Substitutions in a nanobody directed at a VOC family protein

The target is a VOC family protein from Gemmobacter fulvus, possibly a single domain of it: MACLGYTCIGTNDFDHALGFYDPFFAAMGGKRLMPTPNGILYALETGAAIMVVRPYDGERATPGNGTMLAFRVAERREVAALHALALSLGGSCAGAPGPRAEWGEFAYLRDLDGNKLAIFHRPQKAA

The starting binder is a nanobody, numbered sequentially along its chain: EVQLVESGGGLVQPGGSLRLSCAASGVTGSIFGMGWFRQAPGKGREFVATHLSYKGSGRTNYADSVKGRFTISRDNAGNSVYLQMNSLRAEDTAVYYCLFIAISSSSRRRLYAYWGQGTQVTVSS

The predicted pose of the binder on its target:
């Protein structure tokens, strides 16, 4: 049985990326888990893991067109709060907080390297 | 219940100034930060400014369109946020919404956002 183990987010300025992701992931209950040869691995409360990394080949990191990491949060009110936190940490808005039909509350942003992120809350279905 | 009341909007000529205020009541957790968003007629909501305190330092951020013209601030008690708007332009016409971010009182201590109801700013000759 397989599951997604971790994802990577590339950066061109590691110290600035840590200044962004330390508080961003901490606000979602996440923490640094361990250093790696080219980066650092963060873990969220669910065990989901995200590595912030210098590209292995030594070339510049680029945001992948069509690639986005989406973080599901437990409460609707967390969406706009985390979006605002990311902006205050130097990120940019890629979609203001708001409803998306019946899918829930969504907000979109880019980190300091232009990587696209989403934060969302999906209402729990009745049991 | 958290309630936010914006004030200070109005009609102003291009090049003029306005100072928006937003007062929070009913906040039971610690206030983590504050901000302003706006929505112009026929457009989506857009970011204007934030002031958040994290790890002992206040950080402000501004949309590029308002940098150098707008200043976000807060009172010492932390229950009010302000937006000083100088050198106003027609494109600044919008409903301005304040945003408060509080640390939830739950054991998870998450960040929760609360929105005001908005105040109209109109920049016209």
């Amino acid at each position: 049985m397989a599951c997604l183990g971790y994802t990577c987010i590339g950066t061109n300025d590691f110290d600035h990326a840590l200044g962004f992701y330390d508080p961003f992931f901490a606000a979602m209950g996440g923490k640094r888990l361990m250093p790696t040869p080219n980066g650092i691995l963060y873990a969220l409360e669910t065990g989901a893991a995200i590595m912030v990394v210098r590209p292995y080949d030594g070339e510049r990191a680029t945001p992948g067109n069509g690639t986005m990491l989406a973080f599901r949060v437990a409460e609707r009110r967390e969406v706009a709060a985390l979006h605002a936190l990311a902006l205050s940490l130097g990120g940019s808005c890629a979609g203001a907080p708001g409803p998306r039909a019946e899918w829930g509350e969504f907000a979109y942003l880019r980190d300091l390297d232009g990587n696209k992120l989403a934060i969302f809350h999906r209402p729990q279905k009745a049991a | 219940e958290v309630q936010l009341v914006e004030s200070g909007g109005g009609l102003v000529q291009p090049g003029g100034s306005l100072r928006l205020s937003c007062a929070a009541s009913g906040v039971t957790g610690s206030i983590f930060g504050m901000g302003w968003f706006r929505q112009a007629p026929g457009k989506g909501r857009e970011f204007v400014a934030t002031h958040l305190s994290y790890k002992g330092s206040g950080r402000t951020n501004y949309a590029d369109s308002v940098k150098g013209r707008f200043t976000i601030s807060r009172d010492n008690a932390g229950n009010s946020v302000y937006l000083q708007m100088n050198s106003l332009r027609a494109e600044d016409t919008a409903v301005y919404y304040c945003l408060f971010i509080a640390i939830s009182s739950s054991s998870r201590r998450r960040l929760y956002a609360y929105w005001g109801q908005g105040t109209q700013v109109t920049v016209s000759s």

All structures and outcomes here are computed predictions, and none has been tested by experiment.

The first step substitutes R to K at position 109, in the binder's CDR3 loop. For binding to the target, this is predicted to be beneficial. Neither side chain keeps up a contact with the target, and both are positively charged, so the contacts do not explain the gain. The K109 variant becomes the parent, the design on which further substitutions are made and against which they are judged.

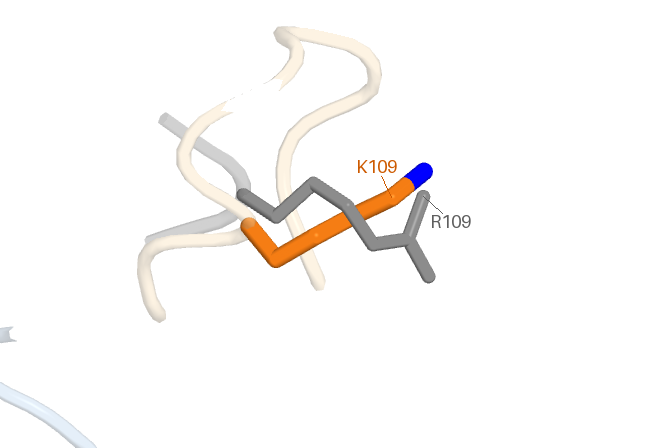
R to K at position 109, with the old side chain in gray and the new one in orange; target residues, blue in these close-ups, are too distant to be drawn here. Each close-up shows one of several predicted models, with close polar atoms joined by dashes; the description keeps to bonds found in a majority of the models.

The next substitution is S to R at position 30, in CDR1. Put simply, the binder is expected to stick to the target about as well as before. Serine has no lasting contact there, and the longer, charged arginine finds none either. The parent keeps S30.

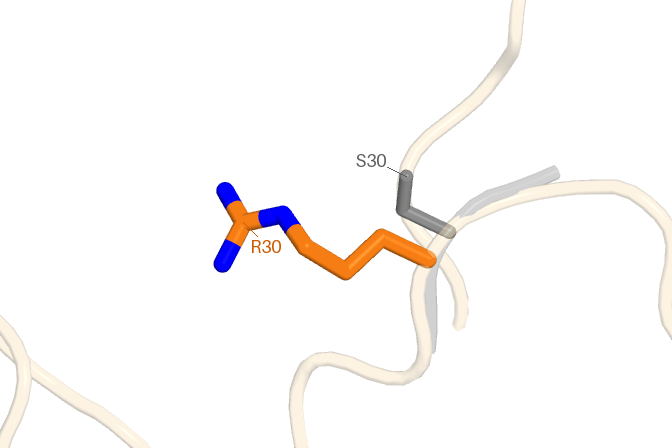
S to R at position 30, with no target residue near enough to be drawn.

With Y to S at position 112, in CDR3, the variant is predicted to bind far less tightly than the parent. The tyrosine lies against the target's E75, R77 and E78, where a loop runs into a helix, while serine reaches only R77. Charged side chains have hydrocarbon stems on which a ring can rest, and losing that broad surface probably accounts for the cost. Y112 stays.

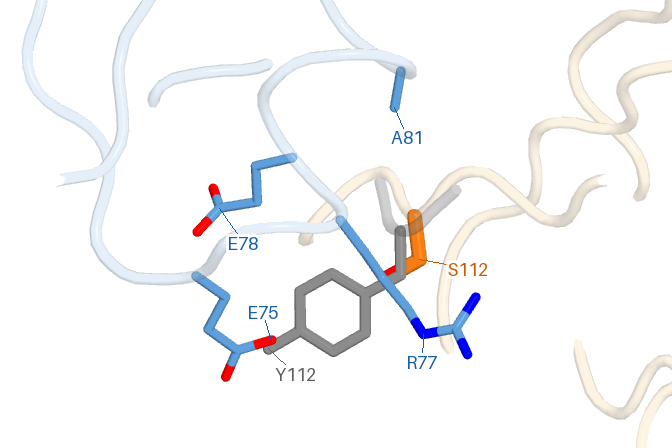
Y to S at position 112, beside target residues E75, R77, E78 and A81.

The following step pairs A to I at position 113 with Y to T at position 114, both in CDR3. This sequence binds with essentially unchanged tightness in the prediction. The backbone of A113 hydrogen-bonds to the target's R77, and the residue also meets A80 and A81; isoleucine retains only A81. Y114 leans on R77, whereas threonine makes no regular contact.

The binder also settles differently. Its F32 gains the target's P23 and L89, and its framework residue F37 leaves H83, A96 and P97 for A84. Gains and losses may cancel, but the two substitutions cannot be judged separately, and neither is kept.

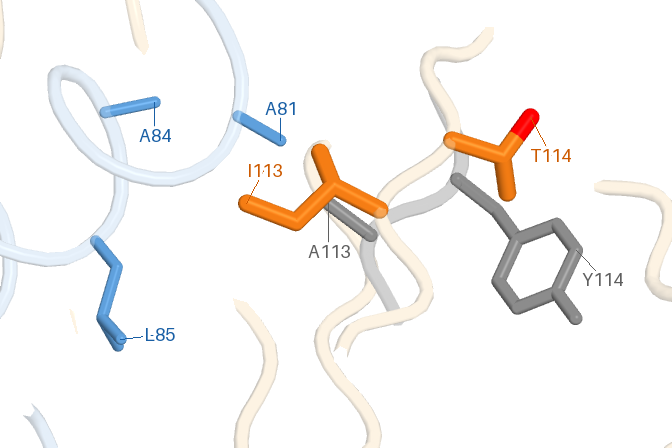
A to I at position 113 and Y to T at position 114, with the old binder overlaid on the new pose near target residues A81, A84 and L85.

Next comes I to L at position 101, in CDR3, which is computed to be beneficial for binding. Isoleucine touches the target's A81, while leucine reaches L85, a turn further along the same helix. The two are isomers, but leucine branches one carbon further from the backbone, which may help it meet this hydrophobic patch.

The whole binder moves as well. F37 again trades the target's H83, A96 and P97 for A84, and F32 gains P23 and A27 on a second helix. A similar movement brought no net benefit in the previous step, so the fit of the leucine itself probably matters. L101 is carried forward.

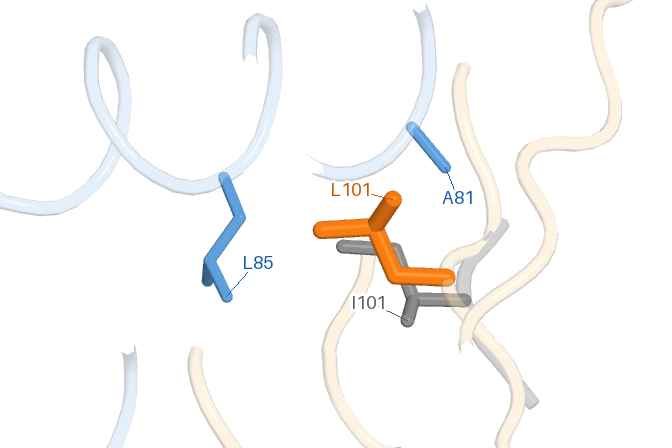
I to L at position 101, with the old binder overlaid on the new pose beside target residues A81 and L85.

Substituting R to Q at position 59, in CDR2, should leave the binder sticking much as it did. In the parent, R59 rests against the target's G19 and hydrogen-bonds to its backbone. Glutamine only grazes G19 and L89, while the binder's L52 picks up L89. Either the hydrogen bond is worth little or the new contact compensates. R59 is retained.

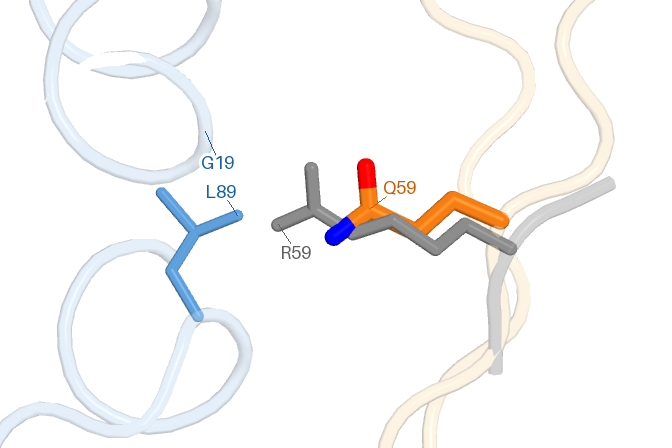
R to Q at position 59, near target residues G19 and L89.

The next variant combines L to I at position 101 with R to Y at position 110, in CDR3. It is predicted to bind much less tightly than the parent. R110 forms salt bridges with the target's E75 and E78; tyrosine still touches E78 but has no positive charge to offer. Meanwhile I101 exchanges L85 for A81, and the binder slips back toward its earlier placement, with F32 losing the target's P23 and A27. Either change could be costly, and this step cannot divide the blame. Both are discarded.

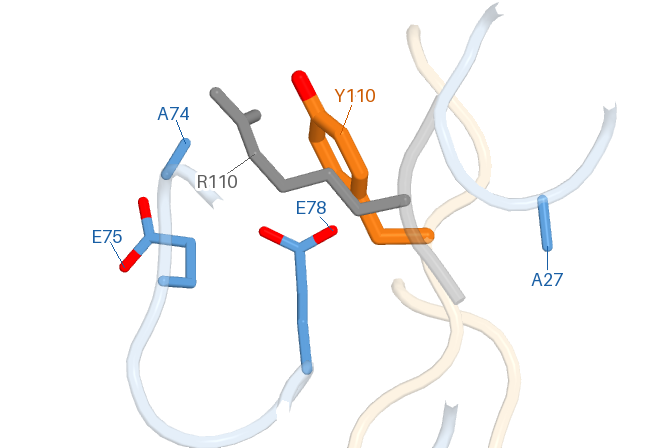
R to Y at position 110, with target residues A27, A74, E75 and E78.

The sequence containing L to W at position 111, in CDR3, is modelled as binding far more loosely. L111 sits between the two target helices, touching A27 on one and A81, L82 and L85 on the other. With tryptophan, the prediction finds no reliable placement for the binder, so there are no new contacts to interpret. A likely reason is that the large, rigid ring cannot fit a hollow that leucine already fills. The parent is unchanged.

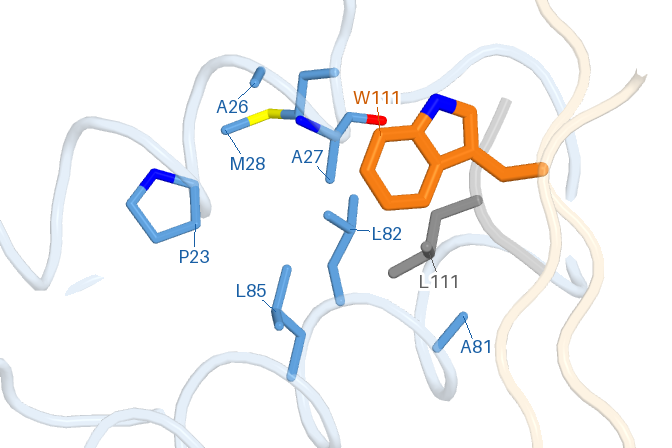
L to W at position 111, with the variant overlaid on the earlier design's pose among target residues including A27, A81, L82 and L85.

Together, F to Y at position 32, in CDR1, and S to D at position 53, in CDR2, are predicted to be neutral for binding. Tyrosine preserves the phenylalanine's contacts with the target's P23, A27 and L85 and adds a hydrogen bond to the backbone of P23. Position 53 stays clear of the target with either residue, and the binder's L52 gains L85 and L89. A new hydrogen bond need not pay, since its partners must give up bonds to water, although an offsetting effect of D53 cannot be excluded. Neither substitution is adopted.

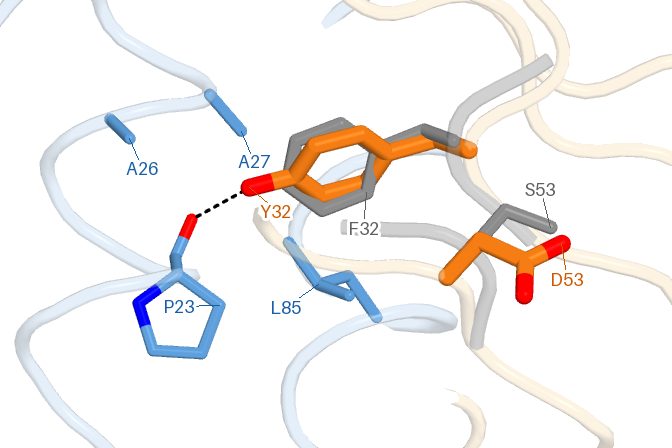
F to Y at position 32 and S to D at position 53, with target residues P23, A26, A27 and L85.

A to V at position 113 is expected to make the binder stick less tightly. Alanine touches the target's A81 and valine adds A80, but the binder's nearby framework residue W115 loses its contact with A84. The extra bulk may hold this stretch slightly off the helix. That would be specific to this parent, since the larger isoleucine was tolerated earlier, alongside T114 and with I101 still in place. A113 remains.

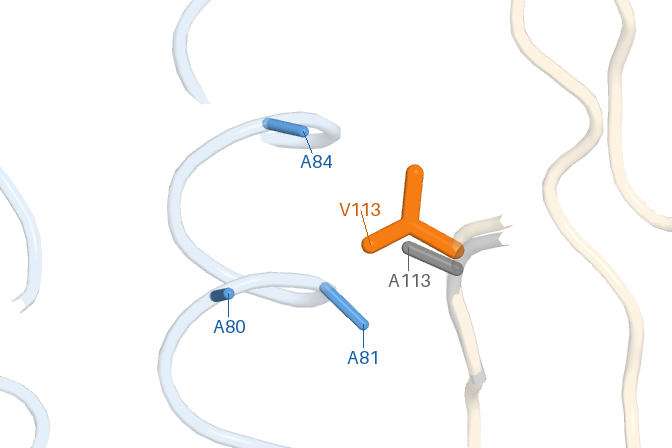
A to V at position 113, facing target residues A80, A81 and A84.

The variant with Y to M at position 54, in CDR2, binds less tightly than the parent by prediction. The tyrosine spreads across the target's D22, P23 and A26, along one face of a helix, whereas methionine holds only P23. Elsewhere the binder's L52 gains L85 and L89, and its R108 forms a salt bridge with the target's E45, without making up the loss. A flat ring seems to cover this surface better than a flexible chain, and Y54 is kept.

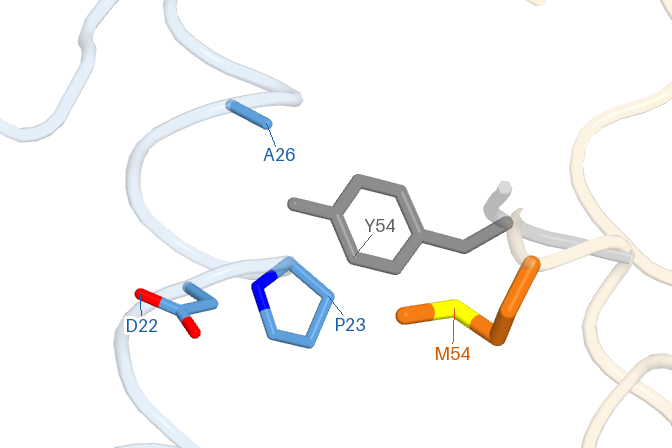
Y to M at position 54, against target residues D22, P23 and A26.

A sequence carrying both I to T at position 103 and L to V at position 111, in CDR3, is computed to bind more loosely. I103 touches the target's A27, and threonine lets go of it. V111 keeps A27 and makes a backbone-to-backbone hydrogen bond with it, but no longer reaches A81, L82 or L85. Both substitutions remove hydrophobic contact, so the loss cannot be assigned to one, though it fits the idea that leucine is the size this hollow favors. The pair is dropped.

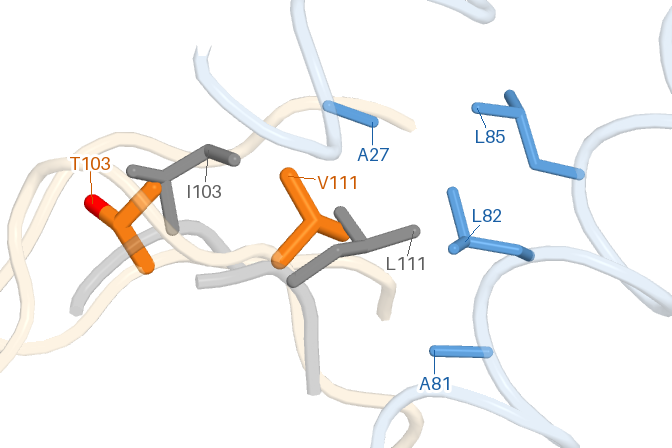
L to V at position 111 and I to T at position 103, with target residues A27, A81, L82 and L85.

Also in CDR3, S to T at position 104 together with S to G at position 106 is predicted to be beneficial for binding. Neither position has a persistent target contact before or after. The backbone of the binder's K109, however, gains a hydrogen bond to E45, in a target loop. Glycine permits backbone angles that other residues resist and threonine narrows the options, so the pair may reshape CDR3 in a way that brings K109 into position. Their individual contributions are unknown, and both pass into the new parent.

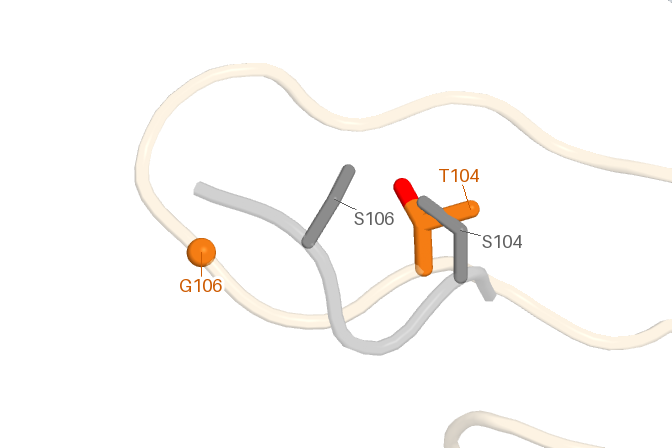
S to T at position 104 and S to G at position 106, with no target residue close enough to appear.

L to I at position 101, now on its own, is predicted to make the binder stick far less tightly. In this parent leucine touches both A81 and L85 of the target, and isoleucine only A81. The binder shifts back once more: F32 loses the target's P23 and A27, and F37 returns from A84 to H83, A96 and P97. This substitution alone is enough for a large loss, so the earlier pairing with Y110 does not establish how much the salt bridges of R110 are worth. L101 stays.

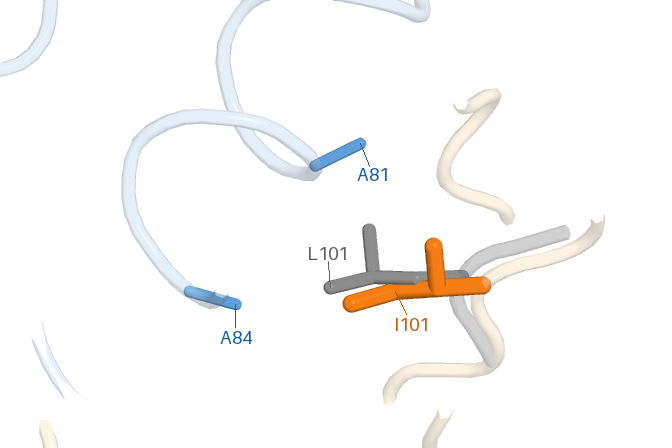
L to I at position 101, with the old binder overlaid on the new pose near target residues A81 and A84.

With Y to F at position 112, the variant is expected to bind about as tightly as the parent. Y112 now hydrogen-bonds to the target's E75 and rests on E75 and R77. Phenylalanine gives up the bond but covers E75, R77 and E78, while the binder's R110 loses its salt bridge to E78. Set beside the serine result, this suggests that the ring matters much more than its hydroxyl. The parent keeps tyrosine.

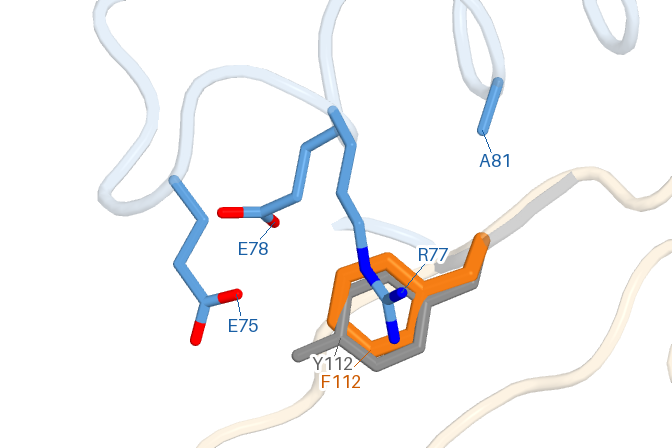
Y to F at position 112, beside target residues E75, R77, E78 and A81.

The sequence containing Y to M at position 114 binds much more loosely in the prediction. Tyrosine hydrogen-bonds to the target's R77, and methionine makes no sustained contact. The losses spread along CDR3: Y112 gives up its bond to the target's E75, and K109 separates from G29 and E45. New contacts from the binder's T50 and L52 do not compensate. Y114 appears to help hold the loop in place, and it is retained.

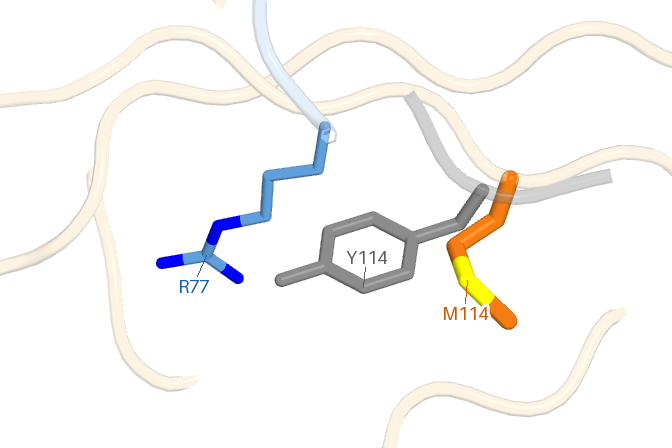
Y to M at position 114, near target residue R77.

Y to P at position 114 is predicted to be strongly detrimental to binding. The bond to the target's R77 again disappears, the binder's F32 and I103 both lose A27, and K109 loses G29. Proline also constrains the backbone, but the methionine result suggests that removing tyrosine is sufficient harm. Since threonine was tolerated here in an earlier double substitution, the reliance on Y114 may belong to the present arrangement of the interface. The parent stands.

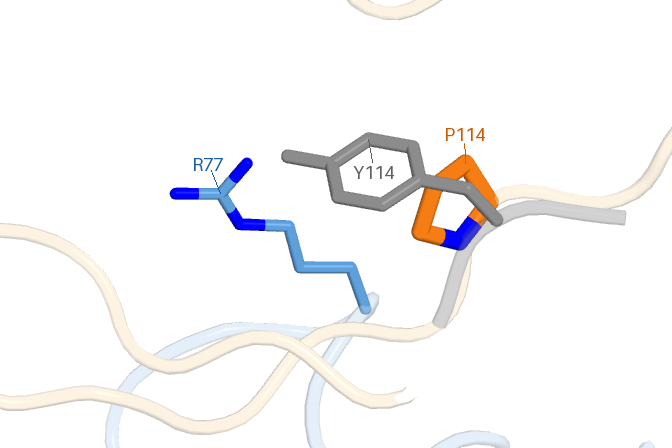
Y to P at position 114, near target residue R77.

Put simply, L to M at position 101 leaves the binder's predicted grip about the same. Methionine gives up the target's A81 but keeps L85. The two residues that fare well here both reach L85 and are unbranched at the first side-chain carbon, while isoleucine is branched there and touches only A81. Reaching L85 thus seems to be the important feature. The parent keeps leucine.

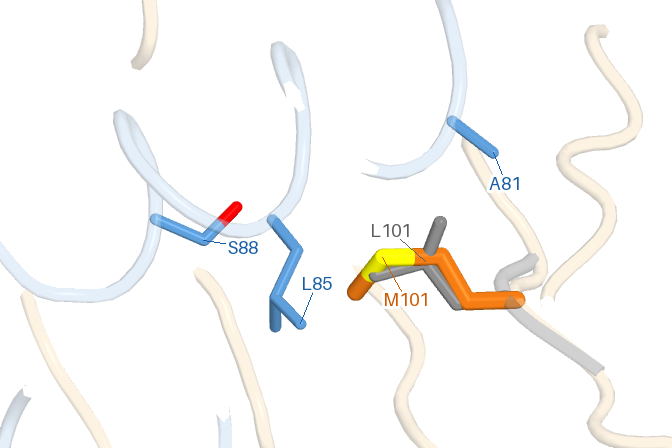
L to M at position 101, with target residues A81, L85 and S88.

The best design overall carries I to L at position 101, S to T at 104, S to G at 106 and R to K at 109. It is predicted to bind far more tightly than the starting nanobody, and its interface is modelled with confidence. Its sequence is: EVQLVESGGGLVQPGGSLRLSCAASGVTGSIFGMGWFRQAPGKGREFVATHLSYKGSGRTNYADSVKGRFTISRDNAGNSVYLQMNSLRAEDTAVYYCLFLAITSGSRKRLYAYWGQGTQVTVSS

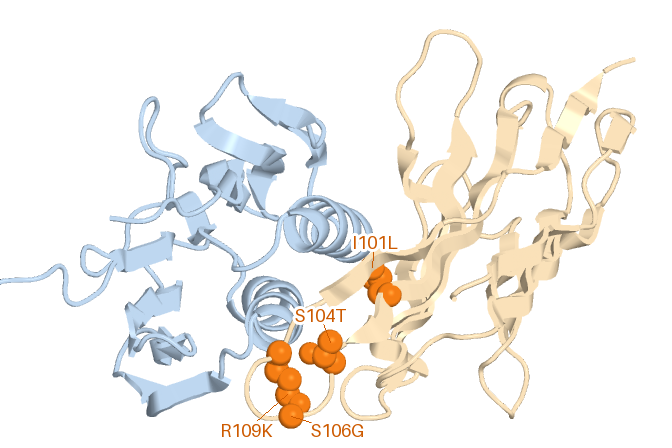
The whole final complex, with the target in pale blue, the binder in pale orange and the side chains that differ from the start as orange spheres.

The predictions favor a binder that covers the target's two neighboring helices with well-fitted hydrophobic side chains. At the center, they favor leucine or methionine at binder position 101 to reach the target's L85, leucine at 111 between A27 and L82, and a small alanine at 113 against A81. Around these, they favor aromatic rings: at binder position 54 over the target's D22, P23 and A26, at 112 over E75 and R77, and tyrosine at 114 bonded to R77. The binder's F32 and I103 on the target's A27, and its R110 beside E75 and E78, also belong to this interface, although none was substituted alone.

The predictions disfavor isoleucine at 101, tryptophan at 111, valine at 113 and, in the final arrangement, loss of the rings at 54 and 114; serine at 112 was also heavily penalized. Individual hydrogen bonds from positions 59 and 112 appear dispensable, and position 30 tolerates arginine. The modelled gains from K109 and from T104 with G106 suggest that CDR3 residues matter even where they have little direct contact with the target.